# Fitting an antibody Fv to a polyketide synthase surface

The surface in question belonged to a polyketide synthase, possibly a single domain of the enzyme. It consisted of β-strands bearing a mix of aromatic, aliphatic and polar side chains, together with loops carrying several charged residues.

Target sequence: MLKPVLRVVEAGGRTVDDPTEEALHDLLSEMNLSHRFVILERLDLEPVDQHYMQVHLNDDLSYQVEYREGSADKHYQAHVPRLHEVFGPEESTAKVMMDWAHDRQGWREALPWTPMPFQ

Starting Fv: VH: QVQLVQSGAEVKKPGSSVKVSCKASGYKFTTYPLSWVRQAPGQGLEYLGIINPDDGNANYNEKFKGRVTITADKSTSTAYMELSSLRSEDTAVYYCAREGDERRLPDLEKDVWGQGTMVTVSS VL: DVVMTQSPLSLPVTLGQPASISCRSSQSLYYENSFSDLYWFQQRPGQSPRRLIYKISNRASGVPDRFSGSGSGTDFTLKISRVEAEDVGVYYCMQYVGGHQTFGQGTKLEIK

Predicted structure:
């Protein structure tokens, strides 16, 4: 049996191993003010638990997106505004997360990443 | 495993100084601040100060400013707290501590505390 | 300076019963772009302290779900839904203001 290389964890504790982009999009769309986050983890990278991209739903329904790249001093953030009253940024964010997870090009330029220092 | 190991107990006379060490292991020393907290016998916790080991910048509780010096040695992954002009009321257990990383939801990292160093100031 | 005042200072509790500890700050803990610099620590007899709750209501890693934190402004509460023998110890609230940690005086929880 193959070990998973990706895992998504959502608020409430549900996990999905090796999600498709469509599955990730659906999990992002299901976020609400009671279930506010989705985290995509790379299980294939060391150190363990230091490679992830997380999405947090803000009170105004925009996203705070953060990624960790191997250590606490390599932690970055971006704000993704909600541009439409009916449609949030789920599709574009799911693409960024999957491109990051698969080492595809473009995800680093897709959002306005800034360092998020440890406080 | 992440550990903070402190130097051993000290007995000091009033007016002298003490320097307590805190050796970190199991993580990248320069990426987490370290704080110092003391606890007099039968009393609560009291903050002394904090250091960023990457640049050596420290911030101190105003109550102790002028008497406390906090430093870090990147090459040995060791922080130090020196308290000068000791008084009997400085008798306490002194702790170093590293915070967990609260940026991941939920927080998966525990805070880490040293075992404590008893400093006794008596004439 | 901000003063953190805990009540009660001594809290005897029967096993399996709930416990509640209050913490009041002398100033609002609202900081520009942050409401959330209140922490709870546990110190078991003979041990170093450990973090229980960060940013008012978030349980730290490894903390059982019977612990919960709440509050806003100047008034904060730690609750234990069902006290167990391992919960004996002293509980401290703590806050950051301007980069400084300020602890409450502690609440000693004992089993009756």
């Amino acid at each position: 049996m193959l070990k998973p290389v990706l895992r998504v964890v959502e608020a409430g504790g549900r996990t999905v191993d090796d999600p498709t982009e469509e599955a990730l999009h659906d999990l992002l769309s299901e976020m609400n003010l009671s279930h506010r986050f989705v985290i995509l983890e790379r299980l294939d990278l060391e150190p363990v638990d230091q490679h992830y991209m997380q999405v947090h739903l803000n009170d105004d329904l925009s996203y705070q997106v953060e990624y960790r790249e191997g250590s606490a001093d390599k932690h970055y953030q971006a704000h993704v505004p909600r541009l439409h009253e009916v449609f949030g940024p789920e599709e574009s964010t799911a693409k960024v997360m999957m491109d990051w997870a698969h080492d595809r090009q473009g995800w680093r330029e897709a959002l306005p990443w800034t360092p998020m220092p440890f406080q | 495993q992440v550990q903070l190991v402190q130097s051993g107990a000290e007995v000091k006379k009033p007016g002298s100084s003490v320097k307590v060490s805190c050796k970190a292991s199991g993580y990248k020393f320069t990426t987490y601040p370290l704080s110092w907290v003391r606890q007099a016998p039968g009393q609560g916790l009291e903050y002394l100060g904090i250091i960023n080991p990457d640049d050596g910048n420290a911030n101190y509780n105003e109550k102790f400013k002028g008497r406390v010096t906090i430093t870090a040695d990147k090459s040995t992954s060791t922080a130090y707290m020196e308290l000068s002009s000791l008084r009997s009321e400085d008798t306490a257990v002194y702790y170093c501590a590293r915070e967990g990383d609260e940026r991941r939801l939920p927080d998966l990292e525990k805070d880490v505390w040293g075992q404590g160093t008893m400093v006794t100031v008596s004439s | 300076d901000v003063v953190m005042t805990q009540s009660p200072l001594s809290l005897p509790v029967t096993l399996g019963q709930p416990a509640s500890i209050s913490c009041r700050s002398s100033q609002s803990l609202y900081y520009e772009n942050s409401f959330s610099d209140l922490y709870w620590f546990q110190q078991r007899p003979g041990q170093s302290p450990r973090r229980l709750i960060y940013k008012i209501s978030n349980r730290a890693s490894g903390v059982p779900d019977r612990f919960s934190g709440s509050g806003s402004g100047t008034d904060f509460t730690l609750k234990i839904s069902r006290v167990e023998a391992e919960d004996v110890g002293v509980y401290y609230c703590m806050q950051y203001v301007g980069g400084h940690q300020t602890f409450g005086q502690g609440t000693k929880l004992e089993i009756k």

Nothing was tested at the bench, and all structures and binding effects were computed. Numbering ran sequentially along each chain rather than following an antibody scheme. Each mutant was built on the best design so far, called the incumbent.

## 1. Heavy-chain E102I

This replacement exchanged an acid in CDR-H3 for a branched hydrophobe. The starting Fv could not be placed reliably on the target, so Glu102 had no known partners. With E102I adopted, the predicted binding was probably looser, and the starting design stayed. The mutant's placement was also uncertain, leaving no contacts to explain the result.

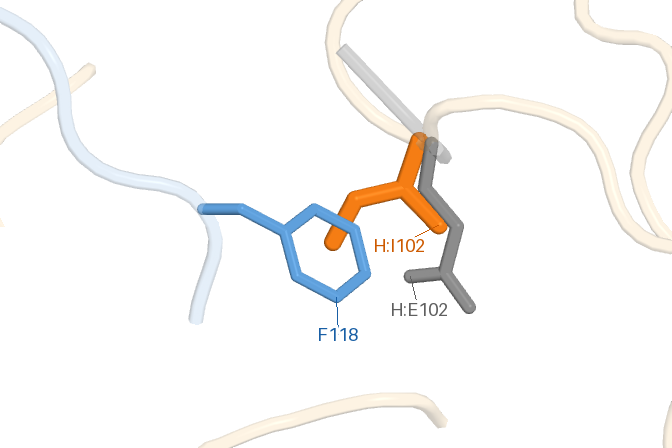
Heavy-chain E102I, with the old side chain in gray, the new one in orange and target Phe118 in blue. The close-ups each come from a single predicted structure, whose polar contacts are dashed; some don't hold up in repeat predictions, and the text doesn't count them.

## 2. Heavy-chain Y32E+P33I+D101Y

CDR-H1 gained an acid and lost a proline, while CDR-H3 traded an acid for an aromatic ring. None of the old residues had assignable contacts. Carrying these replacements, the Fv was predicted to bind less well than the incumbent. No dependable binding geometry emerged, and the three effects could not be separated.

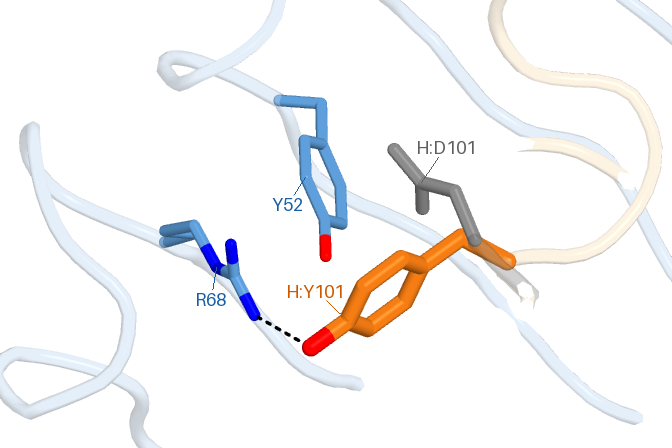
Heavy-chain D101Y with target Tyr52 and Arg68.

## 3. Heavy-chain A58T+R103G+R104Y+L105P

Alongside a threonine in CDR-H2, this mutant rewrote three consecutive CDR-H3 residues whose partners were unknown. Given this set, the Fv was expected to bind worse. Its position remained unresolved. Glycine loosens a backbone and proline restricts it, so altered loop shape was one possible cause, as was the loss of two positive charges.

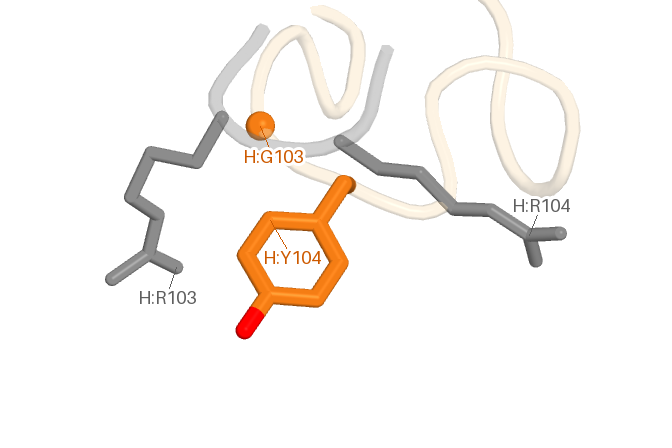
Close-up of heavy-chain R103G+R104Y.

## 4. Heavy-chain K28T+Y32D+R103G+L105P

Here Arg104 was kept between the glycine and proline, and CDR-H1 became more negative at Lys28 and Tyr32, whose contacts were likewise undefined. Following these replacements, the modelled binding was weaker than the incumbent's. There was no trustworthy complex to inspect, but sparing Arg104 evidently did not suffice in this combination.

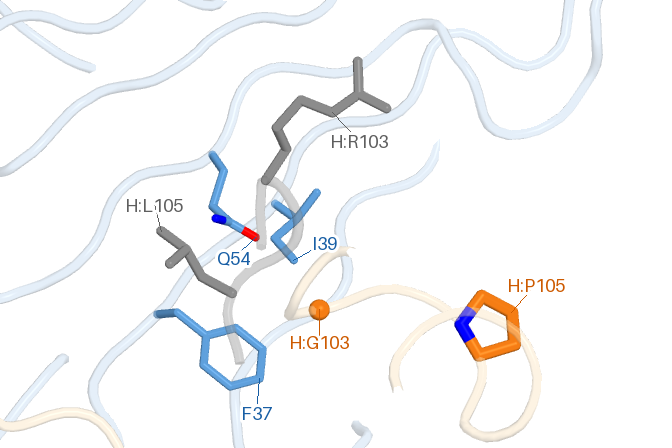
Heavy-chain R103G+L105P with target Phe37, Ile39 and Gln54.

## 5. Heavy-chain Y32D+R103G+L105P

This mutant repeated the previous set while leaving Lys28 alone. Once it was adopted, the Fv was predicted to hold the target more loosely than the incumbent did. The interface stayed undefined, though the result showed that these three replacements were unfavorable even without K28T.

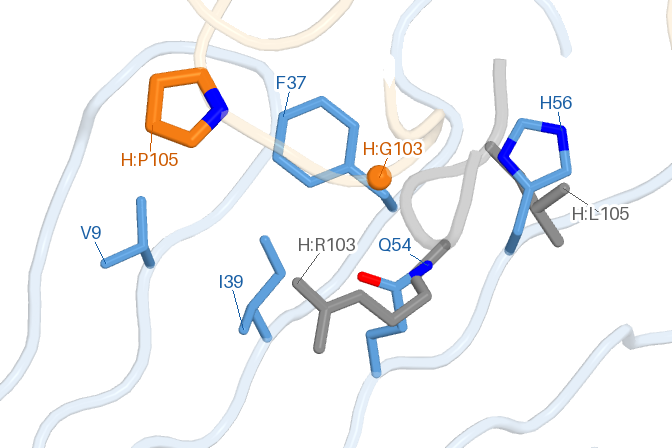
Heavy-chain R103G+L105P with target Val9, Phe37, Ile39, Gln54 and His56.

## 6. Heavy-chain T31V+Y32G+P33I+D101G

CDR-H1 received a glycine between two β-branched hydrophobes, and Asp101 in CDR-H3 lost its side chain. What the original residues touched was unknown. Carrying all four replacements, the Fv was impaired in computed binding. Extra loop flexibility may have been costly, but no reliable structure supported that guess.

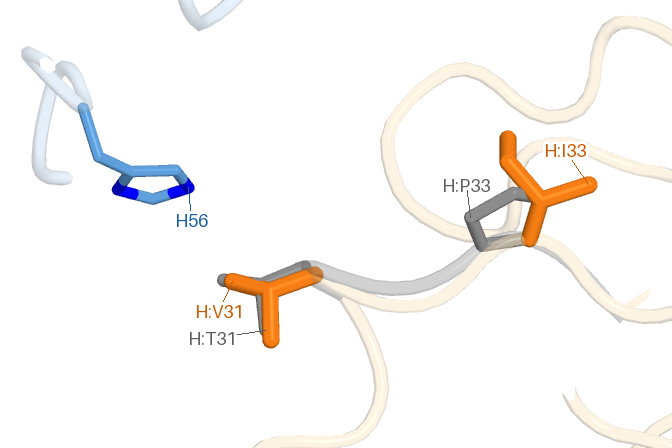
Heavy-chain T31V+P33I with target His56.

## 7. Heavy-chain Y32D+D55N+R103F+L105P

All three heavy-chain loops changed, again at positions without established partners, with CDR-H2 losing an acid and position 103 becoming aromatic. With this combination, the Fv was expected to bind worse. It found no convincing orientation, so the loss could not be traced to any one replacement.

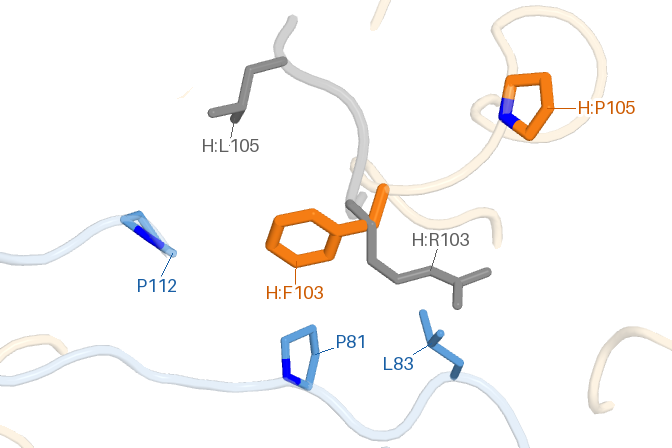
Heavy-chain R103F+L105P with target Pro81, Leu83 and Pro112.

## 8. Heavy-chain L105Q

Leu105 in CDR-H3, its surroundings still undetermined, became a polar residue of roughly similar size. Following L105Q, predicted binding weakened. Because the replacement stood alone, it suggested that leucine's hydrophobic character or shape was useful here, although the glutamine's contacts could not be established.

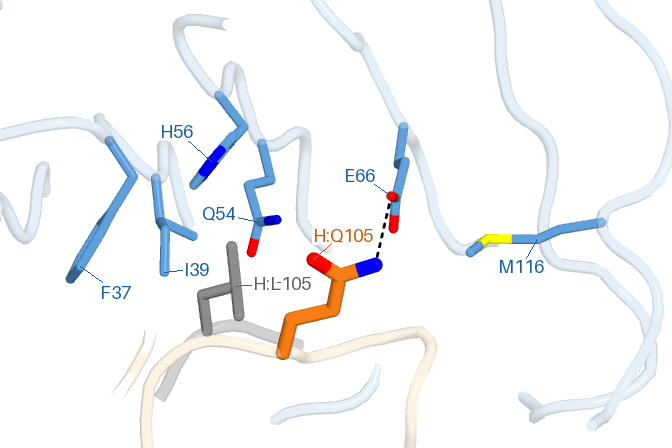
Heavy-chain L105Q with target Phe37, Ile39, Gln54, His56, Glu66 and Met116.

## 9. Heavy-chain R103T

The long, cationic Arg103 in CDR-H3, with no known partner, gave way to a small, neutral, β-branched residue. With threonine in place, the Fv was modelled as binding more loosely. Its placement stayed doubtful, and simply removing the charge and bulk had not helped.

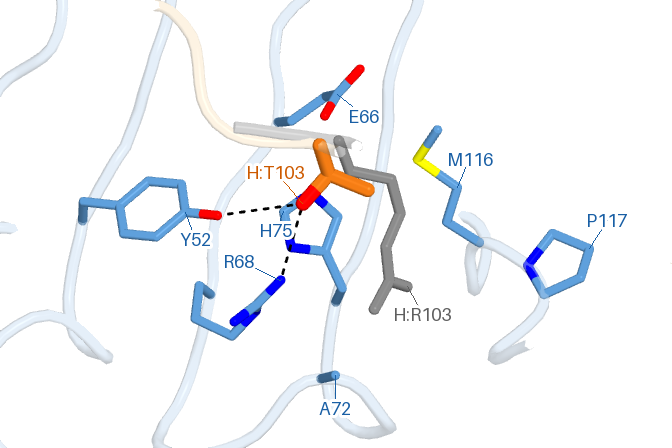
Heavy-chain R103T with target residues including Tyr52, Glu66, Arg68 and His75.

## 10. Heavy-chain Y32R+P33E+R104Q+L105V

Opposite charges went side by side into CDR-H1, while CDR-H3 lost a charge and had its leucine shortened to valine. The old contacts were again unknown. Carrying this set, the Fv fell below the incumbent in predicted binding. No credible interface was available to say why, and the starting design remained the incumbent.

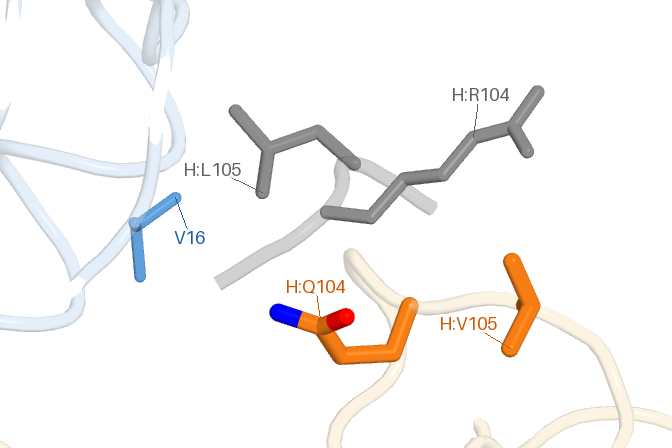
Heavy-chain R104Q+L105V with target Val16.

## 11. Heavy-chain R103N

Arg103, still without assignable contacts, was replaced by a short, neutral amide. Given R103N, the Fv was expected to bind far better, and this mutant became the incumbent.

The complex now had a defined geometry. Heavy-chain Asn103 hydrogen-bonded through its backbone to target Gln54 and rested against target His75 and Met116. Arginine may have been too large or too positive for this spot, but threonine had removed both properties without benefit. A plausible inference was that asparagine's particular shape and backbone preferences let CDR-H3 settle against the strands.

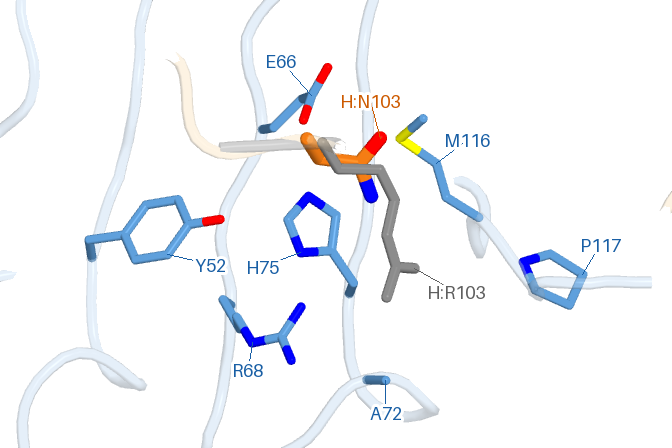
Heavy-chain R103N with target residues including Tyr52, Arg68, His75 and Met116.

## 12. Heavy-chain N59L+R104I+L105S

In the new incumbent, heavy-chain Asn59 lay against target Gln119. Heavy-chain Arg104 ran along target Ile39 and Tyr52, formed a salt bridge with Glu41 and hydrogen-bonded to the Asp49 backbone. Its neighbor Leu105 contacted target Phe37, Gln54 and His56, with its backbone hydrogen-bonded to Gln54.

Following the three replacements, computed binding was far weaker, and the Fv could no longer be placed reliably. Isoleucine cannot form a salt bridge and serine offers little nonpolar surface, making the CDR-H3 changes the likely causes, though neither was isolated.

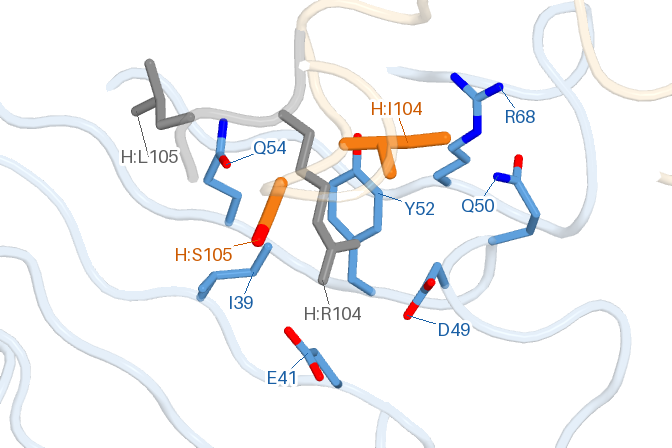
Heavy-chain R104I+L105S with target residues including Ile39, Glu41, Asp49, Tyr52 and Gln54.

## 13. Heavy-chain N103G+L105P with light-chain N33R

Heavy-chain Asn103 and Leu105 both made backbone hydrogen bonds to target Gln54, whereas light-chain Asn33 in CDR-L1 only grazed target Asn58, Gln64 and His79. Once these replacements were made, the Fv was predicted to bind far more loosely.

It sat differently on the target, and none of the new residues kept a steady contact. Proline lacks a backbone NH and glycine adds flexibility, so together they may have disrupted the loop's fit around Gln54. A contribution from the light-chain arginine could not be excluded.

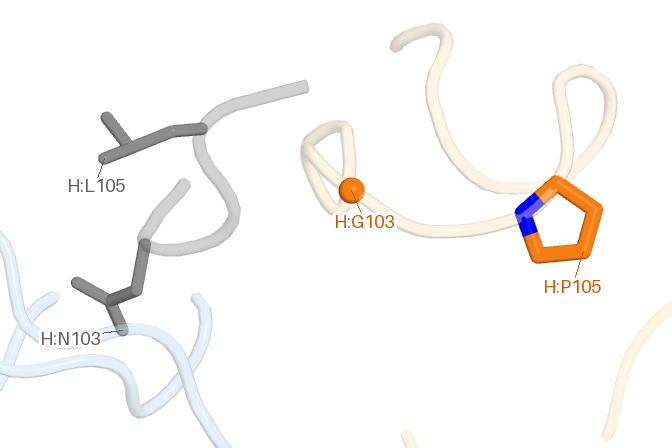
Close-up of heavy-chain N103G+L105P.

## 14. Heavy-chain T31M

Thr31 in CDR-H1 nestled against target Pro47 and Ser71, while its backbone hydrogen-bonded to target Arg68 and to the backbone of Ala72. Carrying the longer methionine, the Fv was severely impaired in predicted binding and lost its defined placement. Backbone hydrogen bonds demand a close approach, so there was probably too little room for methionine.

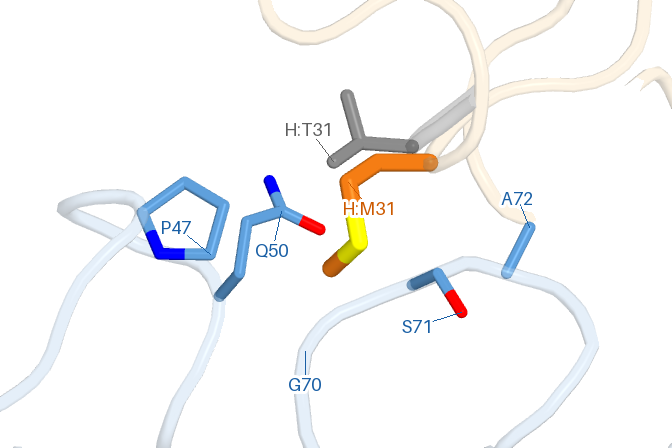
Heavy-chain T31M with target Pro47, Gln50, Gly70, Ser71 and Ala72.

## 15. Heavy-chain Y32Q+D55N+N57E with light-chain Y31D

On the heavy chain, Tyr32 leaned on and hydrogen-bonded to target Gln50, Asp55 sat near the similarly charged target Asp73, and Asn57 brushed target Phe118. Light-chain Tyr31 had no consistent contact. Given all four replacements, the Fv was expected to bind better, and they were carried forward.

Heavy-chain Gln32 made only glancing contact with target Gln50 and Arg68, as did Asn55 with target Asp73. Heavy-chain Glu57 and Asn59 now pressed against target Phe118. Heavy-chain Thr31 exchanged its contact with target Ser71 for one with Gln50, and Arg104 lost its hydrogen bond to target Asp49. Reduced repulsion and fuller coverage of Phe118 plausibly outweighed the lost bonds, but no single replacement could be credited.

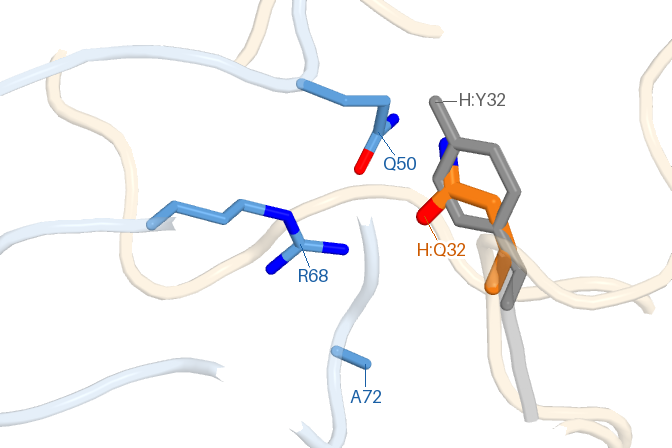
Heavy-chain Y32Q with target Gln50, Arg68 and Ala72.

## 16. Heavy-chain P33K+N59L+L108T

Heavy-chain Pro33 touched target Ala72 and Phe118, Asn59 also touched that phenylalanine, and Leu108 in CDR-H3 had no stable partner. Following these replacements, the modelled binding was stronger, and the mutant became the incumbent.

Heavy-chain Lys33 retained only the Phe118 contact, Leu59 reached both target Phe118 and Gln119, and Thr108 skimmed target Asp49. Heavy-chain Ile50 lost its contact with Gln119. Leucine may have suited the aromatic ring better than asparagine did, although its effect was not isolated. Its presence here also supported blaming the CDR-H3 changes in mutant 12.

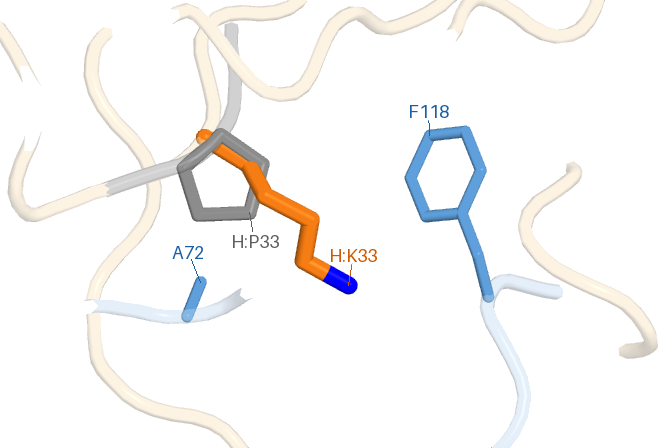
Heavy-chain P33K with target Ala72 and Phe118.

## The resulting design

Mutant 16 was the best overall, combining heavy-chain Y32Q+P33K+D55N+N57E+N59L+R103N+L108T with light-chain Y31D. It was predicted to bind far better than the starting Fv, with moderate confidence in the modelled interface.

Final Fv: VH: QVQLVQSGAEVKKPGSSVKVSCKASGYKFTTQKLSWVRQAPGQGLEYLGIINPDNGEALYNEKFKGRVTITADKSTSTAYMELSSLRSEDTAVYYCAREGDENRLPDTEKDVWGQGTMVTVSS VL: DVVMTQSPLSLPVTLGQPASISCRSSQSLYDENSFSDLYWFQQRPGQSPRRLIYKISNRASGVPDRFSGSGSGTDFTLKISRVEAEDVGVYYCMQYVGGHQTFGQGTKLEIK

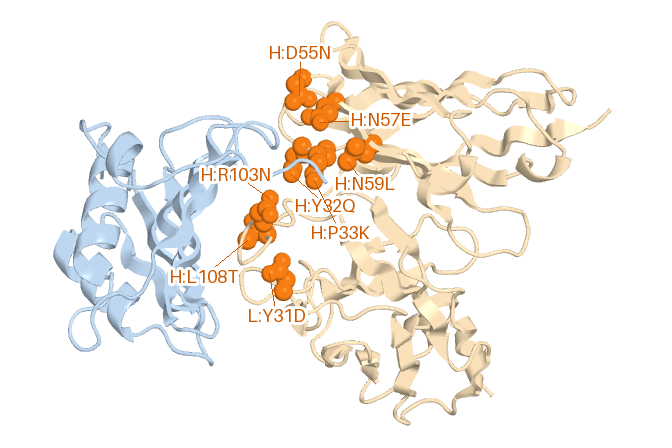
The final complex, with the target in pale blue, the Fv in pale orange and side chains differing from the start as orange spheres.

## What this target wanted

Above all, the predictions favored a CDR-H3 fitted against the strands. Heavy-chain Asn103 was the only replacement to improve predicted binding on its own. Beside it, the models favored arginine at 104, pairing with target Glu41, and leucine at 105, covering target Phe37, with the backbones of 103 and 105 bonded to target Gln54. Heavy-chain Asp101 added a salt bridge to target Arg68 and a hydrogen bond to Tyr52.

Around that core, the predictions favored a compact threonine at heavy-chain 31. More tentatively, because these came in groups, they favored a neutral residue at heavy-chain 55 beside target Asp73 and side chains at heavy-chain 33, 57 and 59 able to pack around target Phe118. Light-chain Tyr30, Phe35 and Tyr96 met target Asp59, His56 and Gln119, respectively, but were never varied.

The predictions argued against methionine at heavy-chain 31, arginine or threonine at 103, and glutamine at 105. Every combination that removed Arg104 or introduced glycine or proline into CDR-H3 also lowered predicted binding.